The starting design is a 118-residue nanobody that sits against strands and loops of its target, the pilus assembly protein PilZ from Mesoaciditogaceae. All structures and changes in binding described here come from computation, not measurement.

Target sequence: MAYFFEEVDINHIKPGLPLKIEVSSTNEFSGGEFKSTVDDIQGDLLKAGMPSLKGRFVPIPIGMMARISAVDQSSVYVFYASVLSNGEENGMTVTTFKLRSTIRRVQRRRFLRFEFIMNGTLKVAGTDQVYDFMTKDISAGGLRILMKANVDPGQIVLVTLDIDENLKLHDQQSQIVRKNDVESSELSEYGLTFLNMTSSFEDRMTRFVFKLELKSRGGKDD

Starting nanobody: QVQLQESGGGLVQAGGSLRLSCAASGTIDIFDKMGWYRQAPGKEREFVATITYFGFIDYADSVKGRFTISRDNAKNTVYLQMNSLKPEDTAVYYCAVIDDVINIVLYWGQGTQVTVSS

Modelled complex:
Amino acid sequence: MAYFFEEVDINHIKPGLPLKIEVSSTNEFSGGEFKSTVDDIQGDLLKAGMPSLKGRFVPIPIGMMARISAVDQSSVYVFYASVLSNGEENGMTVTTFKLRSTIRRVQRRRFLRFEFIMNGTLKVAGTDQVYDFMTKDISAGGLRILMKANVDPGQIVLVTLDIDENLKLHDQQSQIVRKNDVESSELSEYGLTFLNMTSSFEDRMTRFVFKLELKSRGGKDD
Amino acid sequence: QVQLQESGGGLVQAGGSLRLSCAASGTIDIFDKMGWYRQAPGKEREFVATITYFGFIDYADSVKGRFTISRDNAKNTVYLQMNSLKPEDTAVYYCAVIDDVINIVLYWGQGTQVTVSS
Repeated sequence: MAYFFEEVDINHIKPGLPLKIEVSSTNEFSGGEFKSTVDDIQGDLLKAGMPSLKGRFVPIPIGMMARISAVDQSSVYVFYASVLSNGEENGMTVTTFKLRSTIRRVQRRRFLRFEFIMNGTLKVAGTDQVYDFMTKDISAGGLRILMKANVDPGQIVLVTLDIDENLKLHDQQSQIVRKNDVESSELSEYGLTFLNMTSSFEDRMTRFVFKLELKSRGGKDD
Repeated sequence: QVQLQESGGGLVQAGGSLRLSCAASGTIDIFDKMGWYRQAPGKEREFVATITYFGFIDYADSVKGRFTISRDNAKNTVYLQMNSLKPEDTAVYYCAVIDDVINIVLYWGQGTQVTVSS
């Protein structure tokens, strides 16, 4: 079952794509979030420019596992790969990774959030408990909301929200993924992720978020 | 499709230790992390720790240095070693399977009670 993503092969990872490379710390190596760019793809091998952190190249130790994201215009590709080598090719320092997982493709706008203020209602699945909320922001895959409720992360909720004249949610199945207390308030802030989105729903959400993105650029394209 | 069975809870004195286990039936996707949440009486369920298939670990600040999560992929089992337990750690501890990309909880266990007496 796919939740806003699909599995793709490594050939979707084209040369030139920016990479984010996350590596855990060990006793011998301080991990972190490194940057690189795809250089080449050969079978299940990903060749990338030597990863950098704060503008400095860092040879990640051979054998270390990395969680890698590649980004193109429409998608984020997430996968795991291990370091096979650090070396030099054609005068350039290169790190070669071996793919250790499938590759998941997620729409890029799912991770981008834009200010969106709207009132809606939320029902806890399997109960009669209904809460009013106000949104703070929206992405193609979810909402950040404020409400006075006692709802736990992991719970399934049904969201009713008129996003746009042509995009109305009624009992949209979602999951609470985060809860934060709001300083000096009876309200709490919740993150939620939409579940079981149809392709039509995903397309309409993506188009709506695209309109918000254009407005956020200060009217350059308007 | 996946059922989670926790074990290892119980009553312990402050400063003591407990080891929780959670076995999963069925197949766990390589992109699924396993972990622990807890819920104290009258409080919301809160994150404790997660571990990915490849060993990427995250802890709540309140348990760092005292709790250790580990995973046996061959047995589809996750463990939580809880040391230096405090009365504030008293809760029902829930095993969970979480999608690593979008962070939704896919499956919950039934929970196991941990009680730390002062």

Numbering runs sequentially along each chain, without an antibody scheme. The binder's F31 in CDR1 and F54 and F56 in CDR2 gather around target Y80. Its D29 and D99 form salt bridges with target R104, and its D100 with target R67. Hydrophobic CDR3 residues reach the target's N-terminus, while framework E44 and R45 meet target K179 and D152. Each round mutates the incumbent, the best design so far.

## Round 1

Would you keep the F54→E variant or drop it?

Result: Drop it; predicted binding suffers badly. F54 lies against target M65 and Y80, and with glutamate the binder cannot be placed reliably. A charge probably suits this hydrophobic patch poorly.

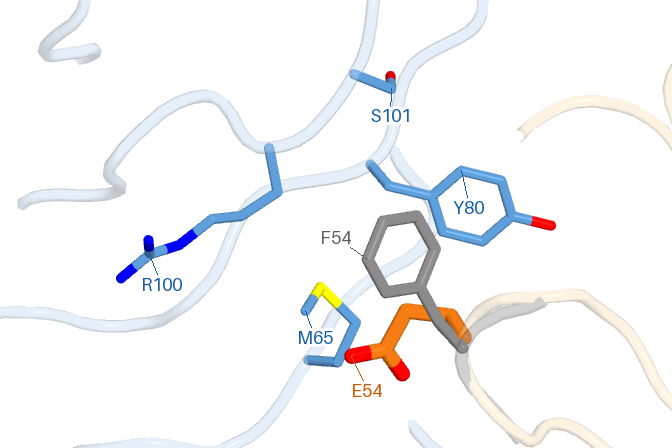
F54→E laid onto the earlier pose near target M65 and Y80, with the old side chain gray, the new one orange and target residues blue. Throughout, dashed lines are the polar contacts of just the one model drawn; the text follows the consensus of the predictions, so the two can differ.

## Round 2

True or false: would F56→Y cost the binder some of its binding?

Result: True; the predicted loss is large. F56 nestles among target E22, V23, M65, A66, R67 and Y80. Tyrosine adds only a hydroxyl yet leaves the pose uncertain, suggesting little room for an extra polar group.

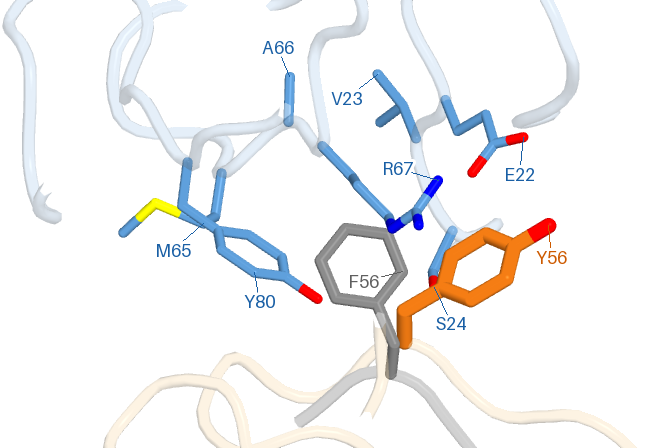
F56→Y among target E22, V23, M65, R67 and Y80.

## Round 3

What outcome would you predict for I30→V on complex formation?

Result: Complex formation is predicted to be favored, and V30 joins the incumbent. Isoleucine rests on target S101, whereas the shorter valine only grazes it and target Y80. Binder V101 gains contact with target V78, but binder E44 nears the like-charged target D152, so the contacts give no clear explanation.

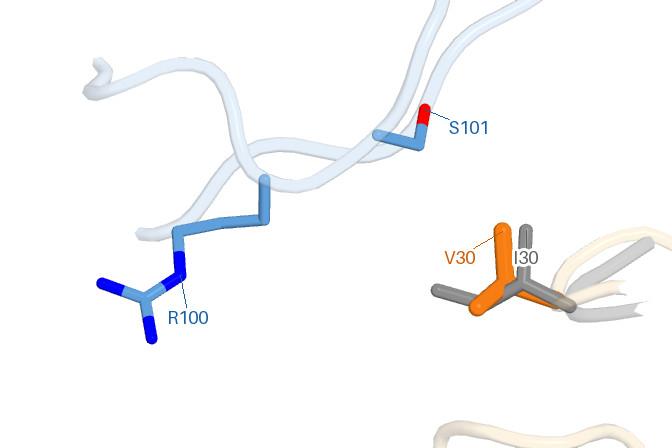
I30→V beside target R100 and S101.

## Round 4

If the binder carried F31→M, would its binding get stronger?

Result: Yes, it is predicted to, and M31 is carried forward. Methionine keeps the ring's contacts with target V78, F79, Y80, S101 and R104, losing T102. Binder V30 and F54 settle onto target S101 and binder D32 pairs with target R104, though binder I104 leaves target L195. A flexible side chain may let its neighbors fit better.

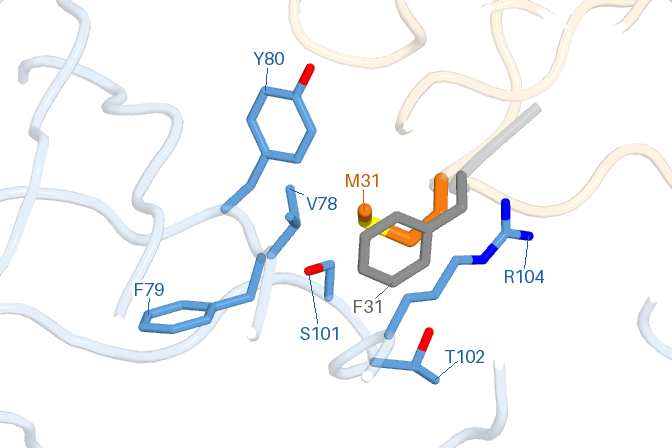
F31→M against target V78, F79, Y80 and R104.

## Round 5

Does F54→L/F56→L/I104→G make the binder less effective?

Result: Yes, far less effective in the prediction, with no dependable pose. The leucines remove both CDR2 rings from target M65 and Y80, and glycine removes the side chain touching target F4, Q175 and T193. Lost packing is a likely cause, but no single mutation can be blamed.

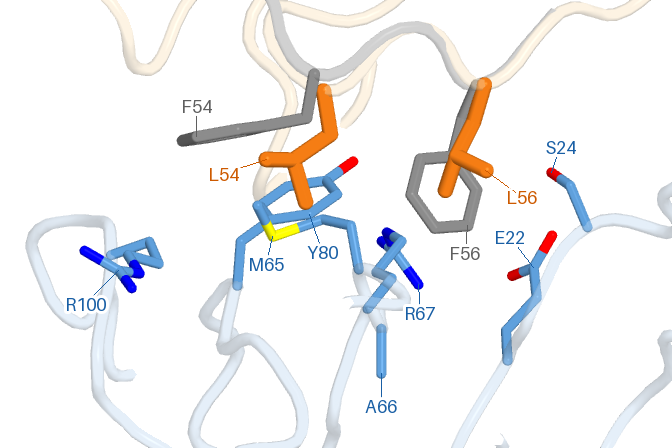
F54→L/F56→L laid onto the earlier pose near target M65, R67 and Y80.

## Round 6

Should I104→L be avoided?

Result: Not necessarily; it is computed to be neutral, and the incumbent stays. Leucine still touches target Q175 and T193, trading target F4 for Y3 and L195, while binder E44 loses its salt bridge to target K179. Either hydrophobic isomer seems to serve.

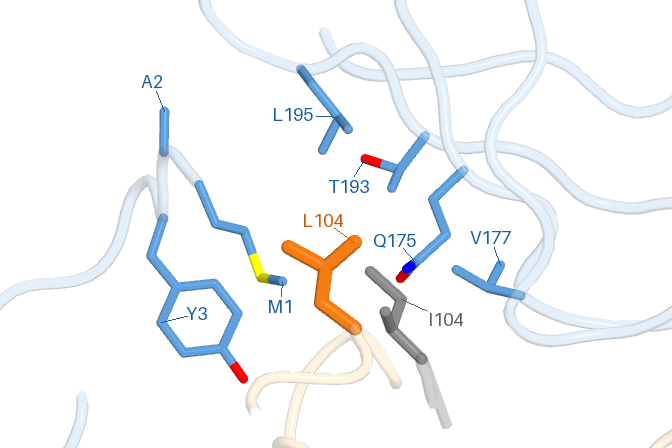
I104→L among target Y3, Q175, T193 and L195.

## Round 7

Is N103→D one to keep or to drop?

Result: Drop it; modelled binding suffers. N103 has no lasting contact, and aspartate merely brushes target Q175 and V177. The contacts do not explain the loss, though an unpaired charge near the interface could be costly.

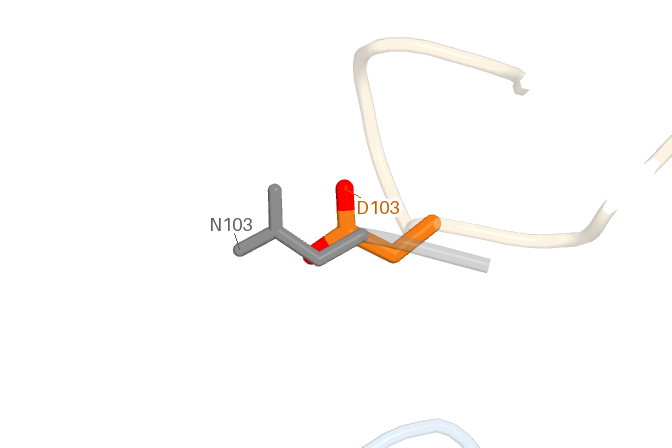
N103→D, with no target residue close enough to draw.

## Round 8

True or false: would F54→R/D100→Q/V101→I cost some binding?

Result: True; much of the predicted binding goes, and no convincing pose emerges. Arginine brings charge to the patch at target M65 and Y80, glutamine cannot keep the salt bridge to target R67, and isoleucine adds bulk by target V78, R104 and V106. Any of these could contribute.

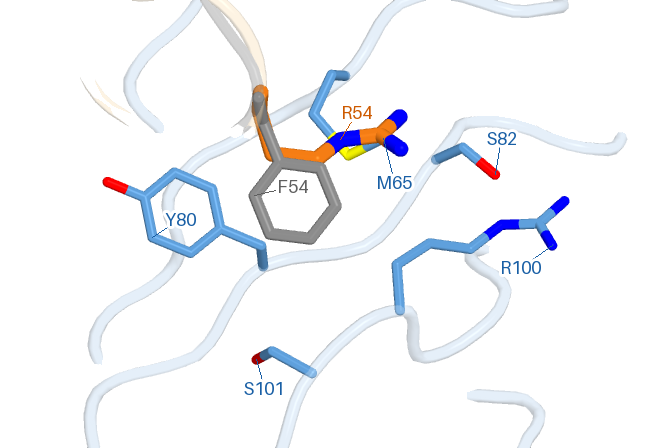
F54→R laid onto the earlier pose near target M65, Y80 and R100.

## Round 9

How would you expect D29→S/V30→D/D32→S to affect complex formation?

Result: It is predicted to be favored, and all three mutations enter the incumbent. Where valine simply touched target S101, D30 also hydrogen-bonds to the backbone and side chain of target T102. The serines make no lasting contact, giving up two salt bridges to target R104 but ending binder D29's proximity to the like-charged target E7. New hydrogen bonds and reduced repulsion may outweigh the lost bridges, though the credit cannot be divided.

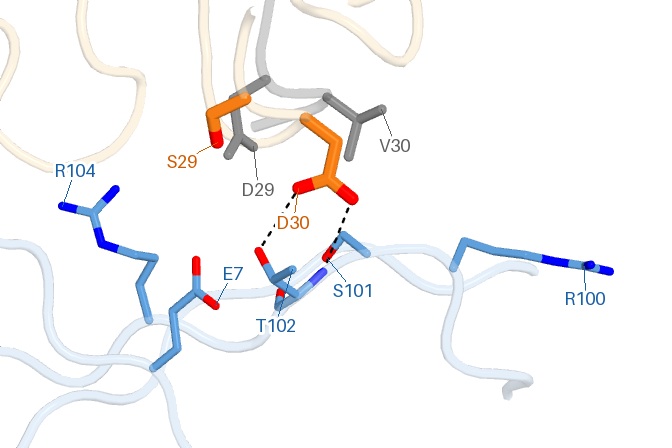
D29→S/V30→D near target E7, S101, T102 and R104.

## Round 10

With I102→H, would the binder hold the target more strongly?

Result: No, predicted binding stays about the same, and I102 remains. Histidine keeps the contact with target F5, adds target Y3 and hydrogen-bonds to target R104. The cost of taking a polar ring out of water may offset these gains.

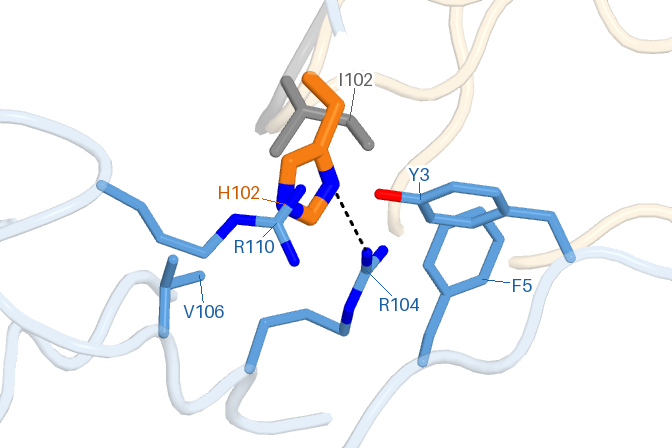
I102→H beside target Y3, F5 and R104.

## Round 11

Does D30→Y/F54→M/N103→F render the binder less effective?

Result: Yes, the computed drop is steep, and the pose shifts. Y30 reaches target Y80 but forfeits the hydrogen bonds to target T102. M54 lies on target M65, A66 and R67, all of which binder F56 loses. F103, like asparagine, only skims target Q175 and V177. Displacing F56 may matter, but no mutation is isolated here.

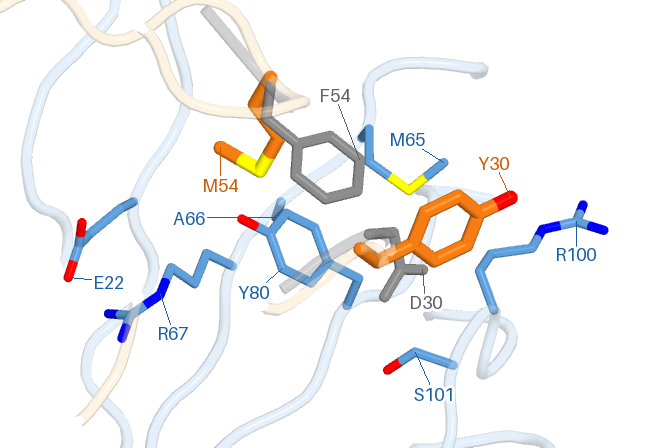
D30→Y/F54→M near target M65, R67, Y80 and S101, with the old binder laid onto the new pose.

## Round 12

Is L106→I a mutation to avoid?

Result: Not necessarily; it is predicted to be neutral, and L106 stays. Leucine rests on target F5, whereas isoleucine just grazes target M1 and Y3. Binder D99 also leaves target F5, while binder I104 gains target Q175, perhaps in compensation.

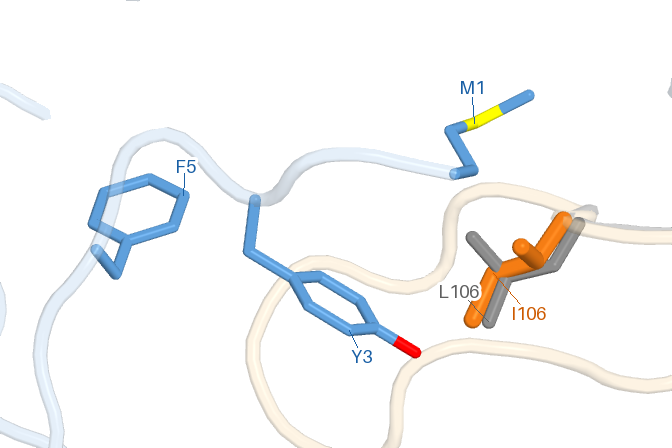
L106→I near target M1, Y3 and F5.

## Round 13

Would you keep or drop S29→D/D30→I/M31→F?

Result: Drop it; predicted binding falls sharply. These reversions restore D29's salt bridge to target R104 and F31's broader packing, but remove the hydrogen bonds to target T102. Binder F54 also slips off target R100 and S101, and binder D100 loses packing against target Y80. The regained contacts apparently cannot cover these losses.

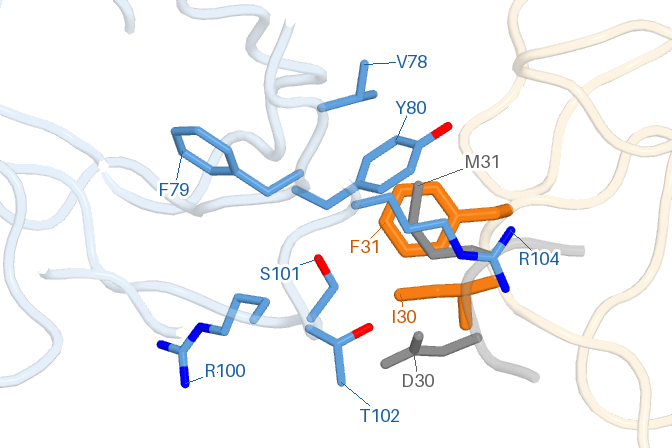
D30→I/M31→F beside target Y80, S101, T102 and R104.

## Round 14

True or false: would I28→L take away some binding?

Result: False; binding is predicted to be retained, and the incumbent stands. Neither side chain makes a lasting contact with the target, which probably explains the tolerance.

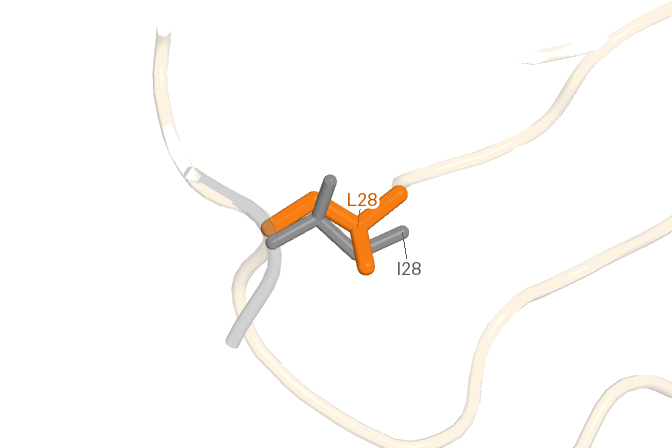
I28→L, with no target residue near enough to show.

## Round 15

What do you predict I28→L/M31→F/L106→D does to complex formation?

Result: It is predicted to be disfavored. L28 stays clear of the target and was neutral alone. F31 adds contacts with target F79, S101 and T102, yet binder D30 loses both hydrogen bonds to that threonine. Binder positions 106 and 99 both lose target F5. The ring may disturb D30, the charge may be unwelcome at 106, or both.

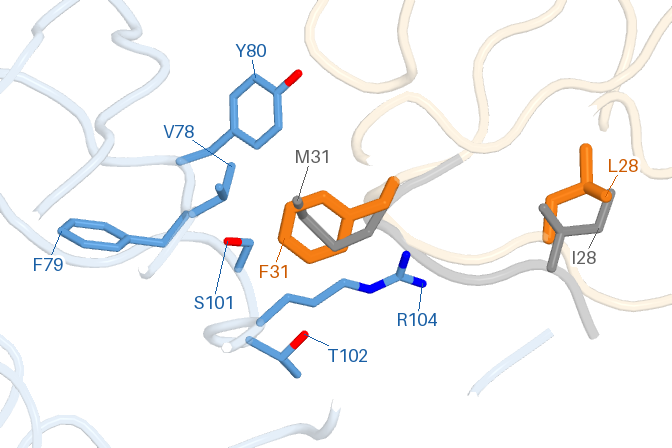
I28→L/M31→F with target V78, Y80, T102 and R104.

## Round 16

If the binder carried D100→W, would binding strengthen?

Result: No, it is expected to weaken greatly, and the pose becomes unreliable. D100 holds target R67 through a salt bridge and a backbone hydrogen bond, and also hydrogen-bonds to target Y80. Bulky, uncharged tryptophan presumably cannot reproduce this network.

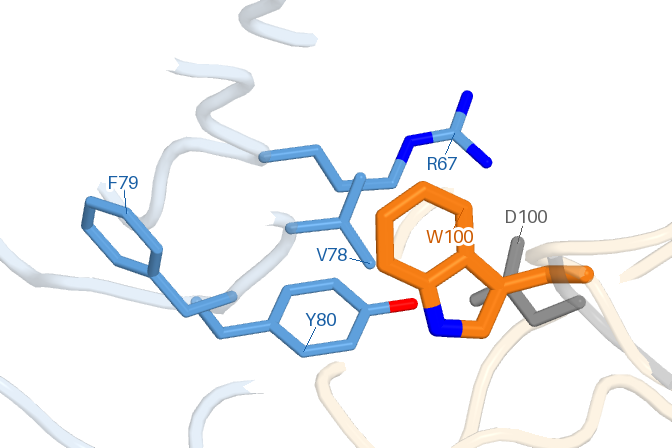
D100→W beside target R67, V78 and Y80.

## Round 17

Does I28→L/D58→K/L106→I leave the binder less effective?

Result: No; it is modelled as about equally effective, and the incumbent holds. Positions 28 and 58 make no lasting target contact before or after, which may be why even a charge reversal passes. I106 and binder D99 again lose target F5, while binder V101 gains target V106.

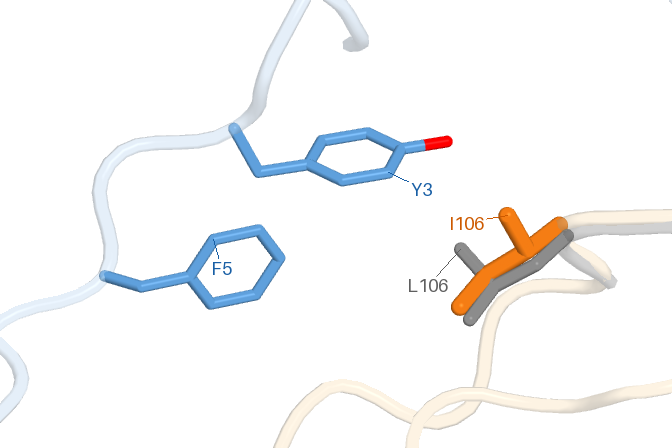
L106→I beside target Y3 and F5.

## Round 18

Should V101→L be avoided?

Result: Yes, predicted binding drops. Valine fits against target V78 and R104. Leucine keeps the first but trades the second for target V106 and F111, and binder D99 loses target F5. The longer side chain may nudge CDR3 out of place.

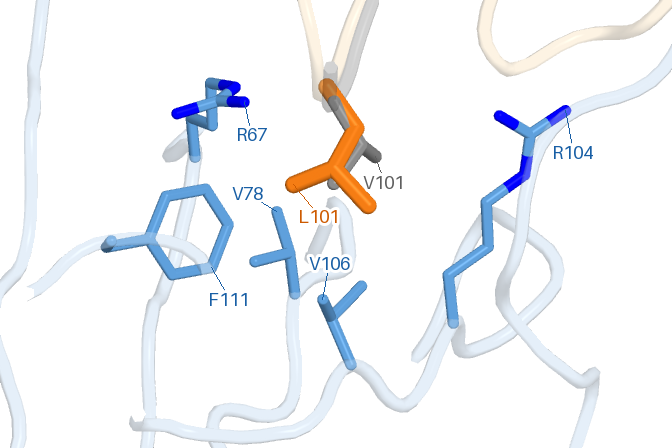
V101→L among target V78, R104, V106 and F111.

## What does this target want from a binder?

The best design overall carries D29→S/I30→D/F31→M/D32→S, all in CDR1. It is predicted to bind far better than the start, with a confidently modelled interface.

Final nanobody: QVQLQESGGGLVQAGGSLRLSCAASGTISDMSKMGWYRQAPGKEREFVATITYFGFIDYADSVKGRFTISRDNAKNTVYLQMNSLKPEDTAVYYCAVIDDVINIVLYWGQGTQVTVSS

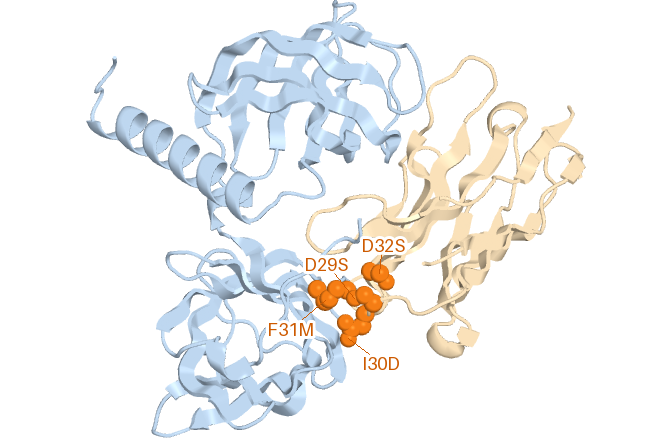
The final complex, with the target pale blue, the binder pale orange and side chains that differ from the start as orange spheres.

The predictions favor phenylalanines at binder positions 54 and 56 over target M65 and Y80, an aspartate at 100 facing target R67, and a compact valine at 101. In CDR1 they favor a combination of D30 hydrogen-bonded to target T102, flexible M31, and serines at 29 and 32. Binder E44, R45, D99, V105 and W108 also form part of the interface, but were never varied.

There is latitude at binder positions 28 and 58, for histidine at 102, and for swapping leucine and isoleucine at 104 and 106. The predictions argue against charge at 54, a hydroxyl on the ring at 56, tryptophan at 100, leucine at 101 and aspartate at 103. They also caution against widening one residue's contacts at the expense of its neighbors' fit.